A lone proline sits on a loop at one side of this binding site, which also takes in a glycine-rich loop, a histidine and helical stretches studded with charges. The target is the enamine deaminase RidA from Streptomyces, a member of the YjgF/YER057c/UK114 family. Every structure and binding effect described here is computed, and none has been tested at the bench.

The target sequence: MSSSDSGVRRISSGGPYEDVIGYSRAVALPNGLVLVSGCTAADAGGPYDQTVKAFEAAFKALAEAGMGPEHVVRTRMYLTHARDVDEVGRAHKTLFDAVRPASSMIIVNGFVDPGMVVEVEVEAFKEVEG

The starting design, an 81-residue minibinder: GSEGRRFRAIIKLEEVYEQRNWLGELMYVFYFKVYVYEYNADGDVEEYVLSVYYASPDPNALREAVRLAVKQARKFIADLQ

A model of the two together, with the target as the first chain:
Amino acid sequence: MSSSDSGVRRISSGGPYEDVIGYSRAVALPNGLVLVSGCTAADAGGPYDQTVKAFEAAFKALAEAGMGPEHVVRTRMYLTHARDVDEVGRAHKTLFDAVRPASSMIIVNGFVDPGMVVEVEVEAFKEVEG
Amino acid sequence: GSEGRRFRAIIKLEEVYEQRNWLGELMYVFYFKVYVYEYNADGDVEEYVLSVYYASPDPNALREAVRLAVKQARKFIADLQ
């Protein structure tokens, strides 16, 4: 029908790239799970600041679904250089030490912009009524 | 000043490498390590190490890349205080 019959809600950030490759910033499921697409922050310089800013973008998407960092149950961090693991880990601890989500840190070949050295994904859960 | 807290930063260019962006354009990536040393009043020296990446289509963009690394070093020192 014209609305989502399954109760699935698709959240947009308004970026033009969403239309080019056909994705949503986040997808909220009726069971209370929210999946946030990968976020980057290439203009932040180094891997610590890129990680913080990228998660801040993910949190903005969560807020549109009525959630916050305390609802995060899964994080994934993709890095282009293994040498940056400690800086990225420190940023993750600063953001999530009180939450302790399931987490992965994975080395990849690269991102769409060489200035990007980290990309993050977030999954969040908030118990629904009933 | 802060009594007994002094900072020194050493910015080291570790690598310049090439990588294509998503449009296939050649980019030059300048990779720095920034070593920040804090000299405390009791004589201890603390070392912090930061990574900085700067990507540019200009192979001669070293001056711009150094400016970013310096800015990052100063931000880090300011955040420690």

The binder meets the site with three strands, a loop and a helix. Each round mutates the best design so far, which we call the baseline, and all mutations are in the binder.

Suppose the baseline acquires L50R: which way does binding move? Upward, the prediction says. On strand 3, leucine only grazes the target's E87, whereas arginine packs against the target's Y48, plausibly thanks to its longer reach. The binder's D79 also comes close to the target's D49, a like charge. L50R joins the baseline.

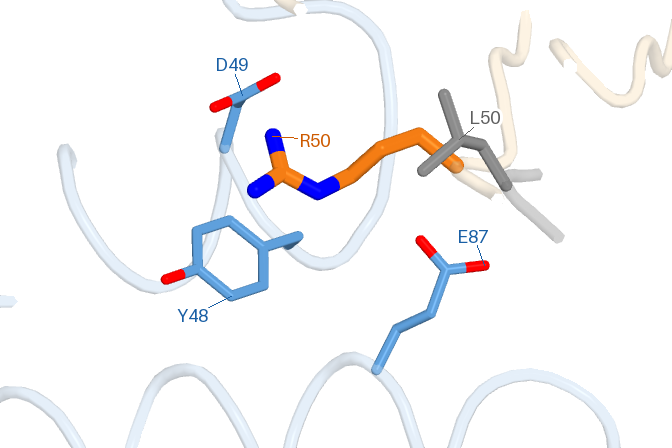
L50R near Y48, D49 and E87, with the old side chain gray, the new one orange and the target's residues blue. In every panel, a dashed line is a polar contact in that particular model; the description keeps to bonds found in a majority of the models.

Is Y53E likely to hurt the interaction? Yes, the predicted damage is large, and no reliable pose emerges. Further along strand 3, the tyrosine packs against the target's P47, H81, D84 and V117, hydrogen bonds to R83 and D84, and pairs its backbone with G45. Glutamate removes the ring and probably brings an unwelcome negative charge near D84.

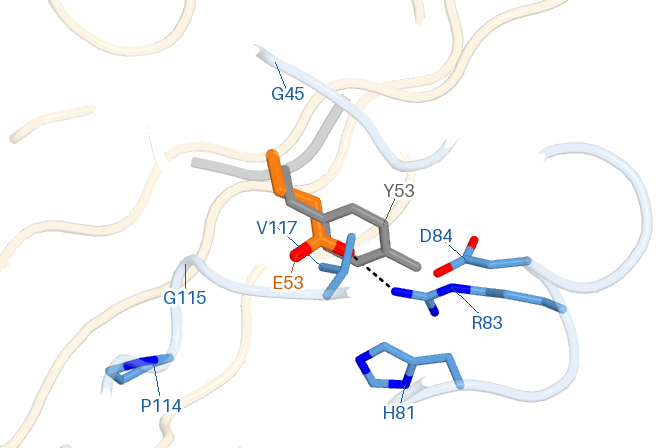
Y53E with the target's G45, H81, R83, D84 and V117.

Does Y53Q leave affinity intact? No, predicted affinity drops steeply. Glutamine hydrogen bonds to the target's backbone at G45 and G115, but of the tyrosine's packing it keeps only V117. The binder's Y17 also stops packing on the target's H81. Since a neutral replacement suffers too, the missing ring looks more important than charge.

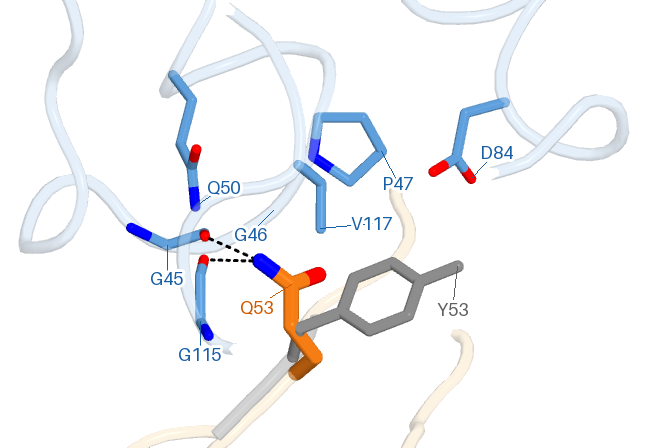
Y53Q with the target's G45, P47, D84, G115 and V117.

If the baseline takes on R50I, where does binding go? Downward, most likely. Isoleucine gives up the packing on the target's Y48 and merely brushes E87, much as leucine did. The binder's D79 moves away from the target's D49, but easing that apparent repulsion does not compensate.

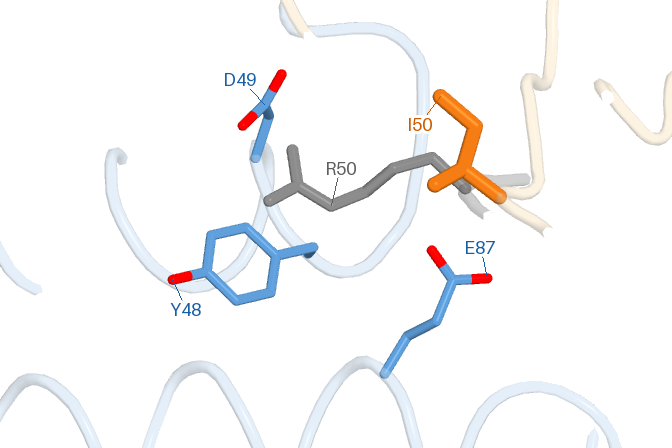
R50I with the target's Y48, D49 and E87.

Would W22L, Y31D and V52L together hurt the interaction? Yes, severely in the prediction, which finds no trustworthy pose. In the baseline, the loop residue W22 packs on the target's V112 and shares a backbone hydrogen bond with it, Y31 on strand 2 lies against the target's R83, and V52 on strand 3 touches the target's G45. Losing aromatic surface may matter, but the blame cannot be divided.

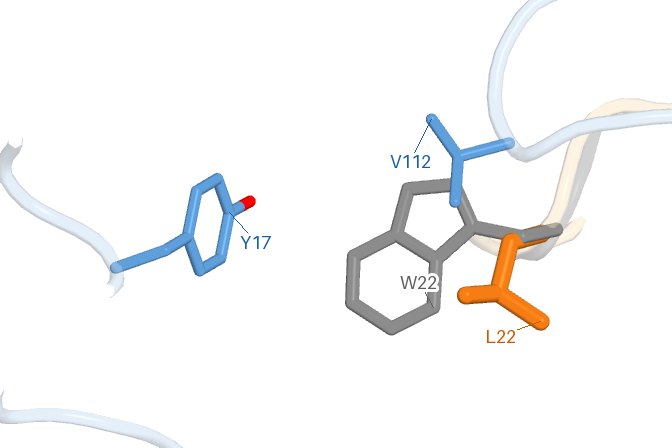
W22L beside the target's Y17 and V112, with the variant laid onto the earlier design's pose.

Does affinity survive N21V? No, it is predicted to fall sharply. Valine on strand 1 still packs on the target's P114, as asparagine did, but the binder's Q19 loses P114 and W22 loses its backbone bond to the target's V112. Asparagine may support a local backbone shape that a hydrophobic replacement disturbs.

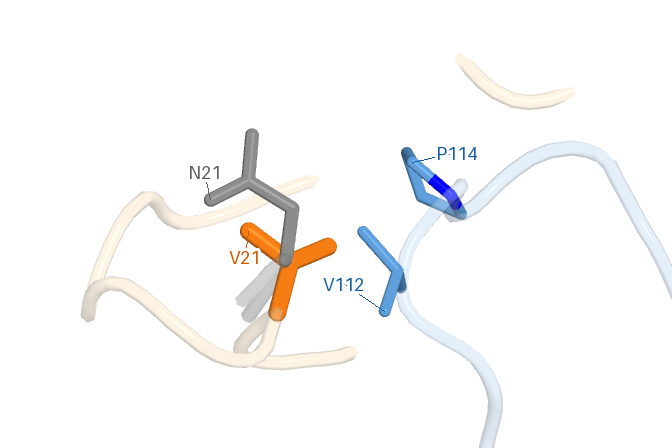
N21V with the target's V112 and P114.

Give the baseline Q19A, V49T and L68F, and which way does binding move? Most likely upward. On strand 1, alanine keeps the glutamine's contact with the target's P114. On strand 3, valine only skimmed the target's E87 and R90, while T49 hydrogen bonds to R90 through its backbone. In the helix, leucine had no steady partner, and F68 now packs on the target's G45, where the lack of a side chain leaves room for a ring. The binder's A55 slips off P114. No single mutation can claim the gain, and all three are carried forward.

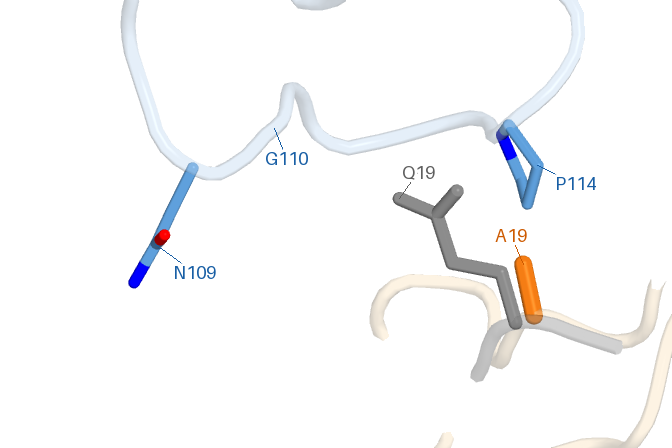
Q19A with the target's N109, G110 and P114.

Is M27F likely to do harm? No, the interaction probably stays about the same. Methionine and phenylalanine both pack on the target's P114 from strand 2, and the binder's A55 regains its contact there. Either hydrophobic side chain seems to suit the proline, and the baseline keeps methionine.

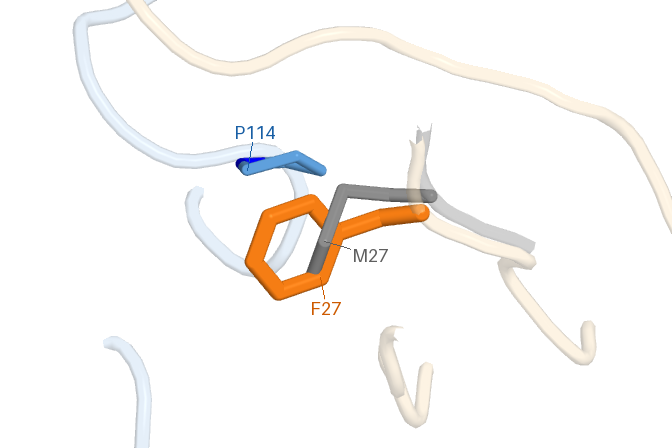
M27F beside the target's P114.

Does R50I leave the updated baseline's affinity intact? No, and the predicted drop is now large. In this background, arginine both packs on the target's Y48 and forms a salt bridge with D49, so there is apparently more to lose. Isoleucine just skims the target's E87, and the binder's T49 loses its backbone bond to the target's R90.

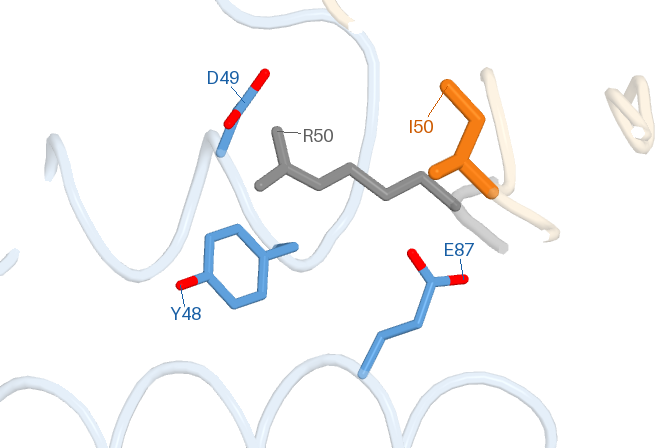
R50I in the updated baseline, with the target's Y48, D49 and E87.

Where would N40G take binding? Probably nowhere. Neither asparagine nor glycine makes a lasting target contact from this strand 2 position, which fits the flat prediction. The baseline stays put.

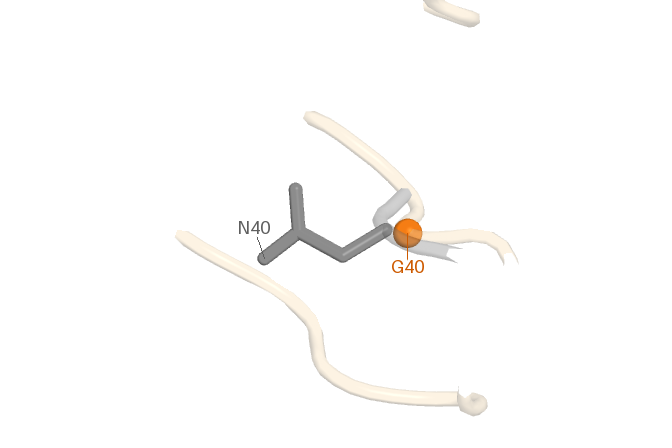
N40G, with no target residue close enough to be drawn.

Should we expect Q72N to hurt the interaction? No, it is predicted to help. Glutamine in the helix packs on the target's G45, while the shorter asparagine hydrogen bonds to that residue's backbone, and the binder's V52 now packs there as well. A glycine's backbone is easy to reach, and the shorter amide seems better placed to use it. Q72N enters the baseline.

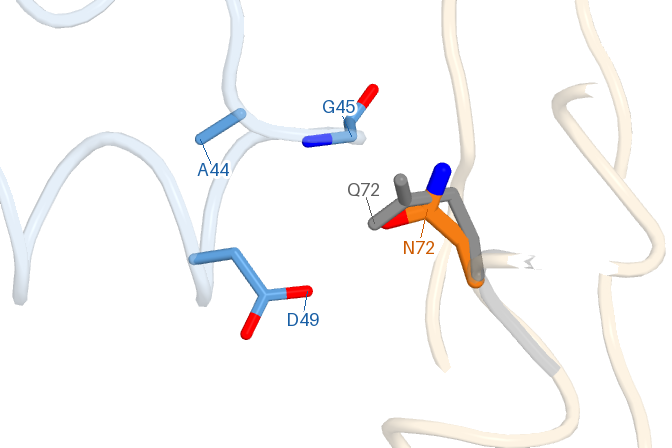
Q72N with the target's A44, G45 and D49.

Does affinity hold up under K75D? No, the modelled affinity drops. The helix lysine packs on the target's D49 and forms a salt bridge with it, whereas aspartate finds no steady contact. The binder's R50 also loses its bridge to D49 and ends up near the target's R90, another positive charge. The reversal appears to unsettle the whole charged cluster.

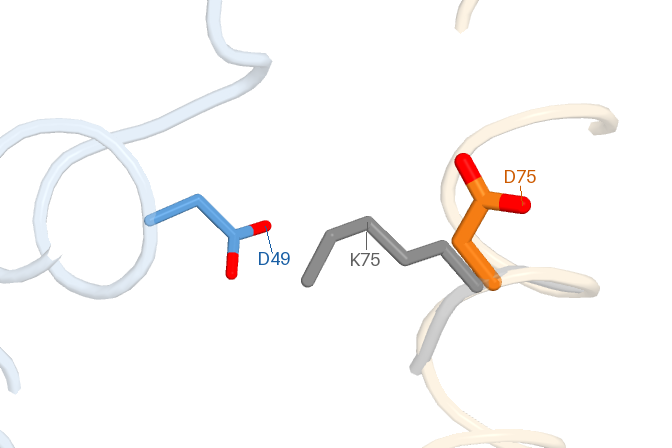
K75D beside the target's D49.

Suppose the baseline acquires D79A: which way does binding go? Down, most likely. Alanine removes the negative charge that this helix position holds near the target's D49 and makes no stable contact itself. Yet the binder's R50 and K75 both lose their salt bridges to D49. The aspartate may hold those positive side chains in place, which would outweigh its repulsion.

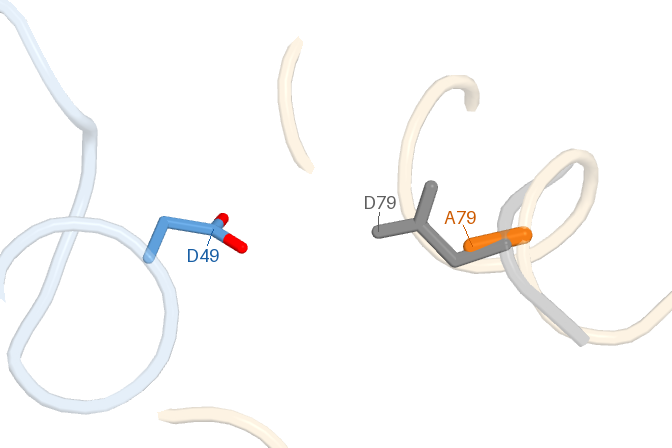
D79A beside the target's D49.

Is R50D likely to hurt? Yes, and by a wide predicted margin. Arginine's contacts with the target's Y48 and D49 disappear, and aspartate sits near the like-charged E87. The binder's K33 gains a salt bridge with the target's E87, without rescuing the design. As with isoleucine, the replacement lacks both reach and positive charge.

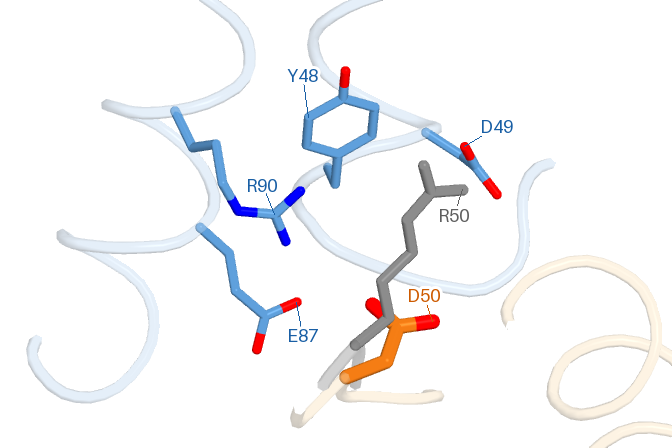
R50D with the target's Y48, D49, E87 and R90.

Does N21L leave affinity intact? No, computed affinity falls. Asparagine only lightly touches the target's V112 and P114 in this baseline, and leucine packs on P114, so the contacts do not explain the loss. Taken with the valine result, it hints that asparagine matters for the binder's own shape.

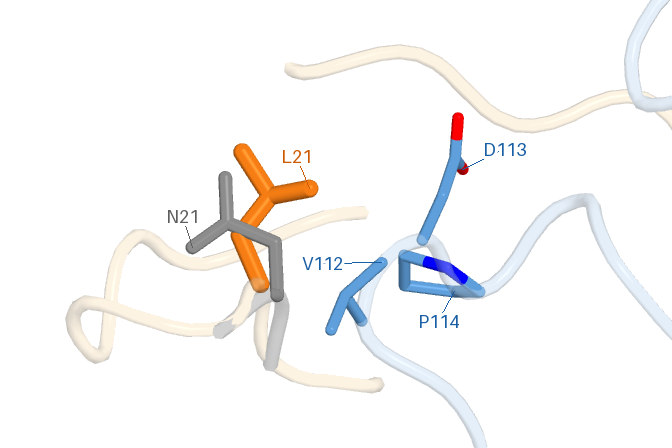
N21L with the target's V112, D113 and P114.

With E15S, R20D and Y53W together, where does binding head? Far downward in the prediction, with no dependable pose. Serine cannot reproduce the salt bridge from E15 on strand 1 to the target's R83. Aspartate reverses the charge of R20, which scarcely reaches the target's P114, and tryptophan enlarges the ring at position 53. This round cannot separate their effects.

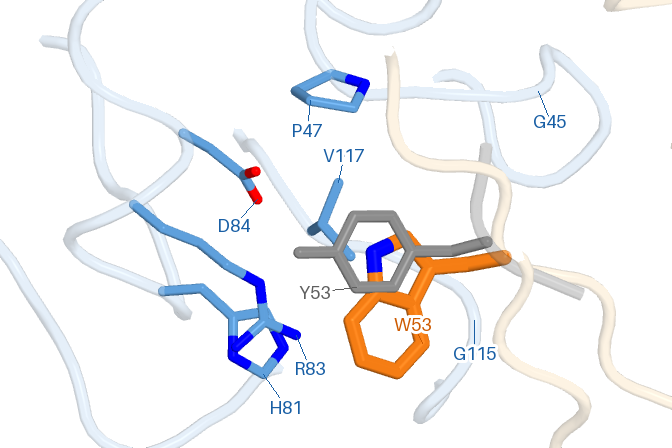
Y53W with the target's G45, P47, H81, R83, D84 and V117.

Would Y53W alone hurt the interaction? Yes, the predicted loss is large. Tryptophan keeps the backbone bond to the target's G45 and the hydrogen bond to D84, and packs on H81, R83 and V117. But the P47 packing and the R83 hydrogen bond vanish, and the binder's Y17 lets go of the target's H81. New contacts from the binder's V29 to the target's P114, and from K33 to E87, do not make up for it. The site seems to want tyrosine's particular size and hydroxyl, beyond just an aromatic ring.

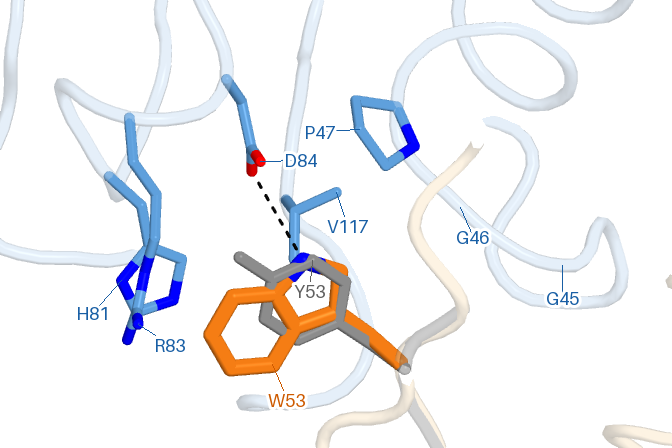
Y53W alone, with the target's G45, P47, H81, R83, D84 and V117.

Does affinity withstand Y17H, Y31K and A55I? No, it is predicted to plunge, and the model cannot settle on a pose. In the baseline, the binder's Y17 packs on the target's H81 and hydrogen bonds to it, Y31 rests on the target's R83, and A55 meets the target's P114. Histidine may fall short, lysine may repel R83, and isoleucine may crowd the proline, but none is tested alone.

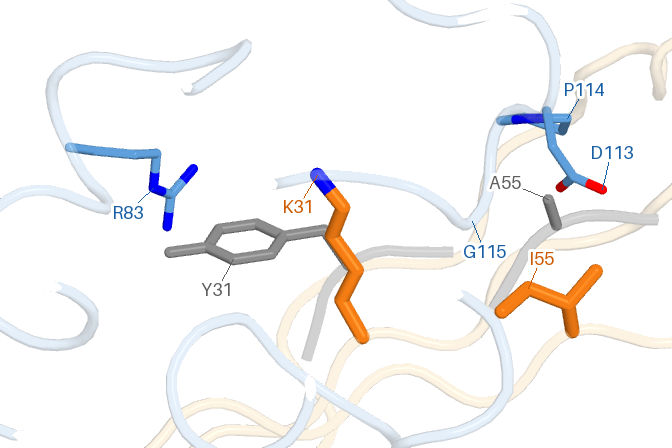
A55I and Y31K with the target's R83, D113, P114 and G115.

The best design overall carries Q19A, V49T, L50R, L68F and Q72N. It is predicted to bind far better than the starting design, and its modelled interface is confident.

Its sequence: GSEGRRFRAIIKLEEVYEARNWLGELMYVFYFKVYVYEYNADGDVEEYTRSVYYASPDPNALREAVRFAVKNARKFIADLQ

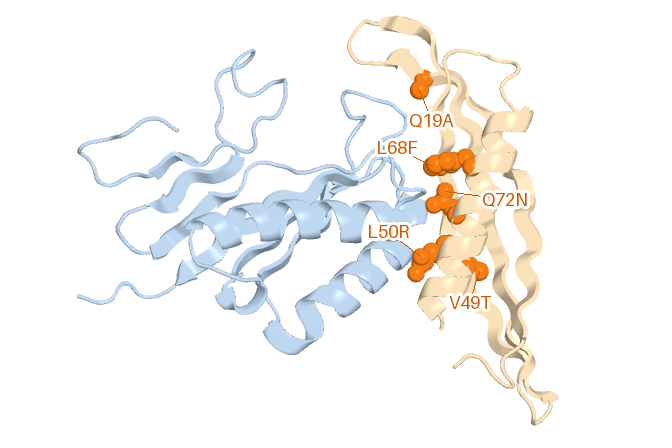
The whole final complex, with the target pale blue, the binder pale orange and the side chains that differ from the start as orange spheres.

So what does this target want from a binder? The predictions favor a tyrosine at binder position 53, fitted among the target's P47, H81, D84 and V117 and hydrogen bonded to R83 and D84. They favor long, positive side chains, R50 and K75, facing the target's D49, with R50 also reaching Y48 and the binder's D79 kept nearby. The target's G45 suits a short amide at position 72, while its P114 accepts methionine or phenylalanine at 27 and does best with asparagine left at 21.

The favored design also relies on E15 and Y31 against the target's R83, Y17 against H81 and W22 against V112, although these were only changed in groups. The same caution applies to the gain from the binder's A19, T49 and F68. The predictions argue against swapping out Y53, putting isoleucine at 50, placing an acid at 50 or 75, making 21 hydrophobic, or removing a like charge before checking what it might be holding in place.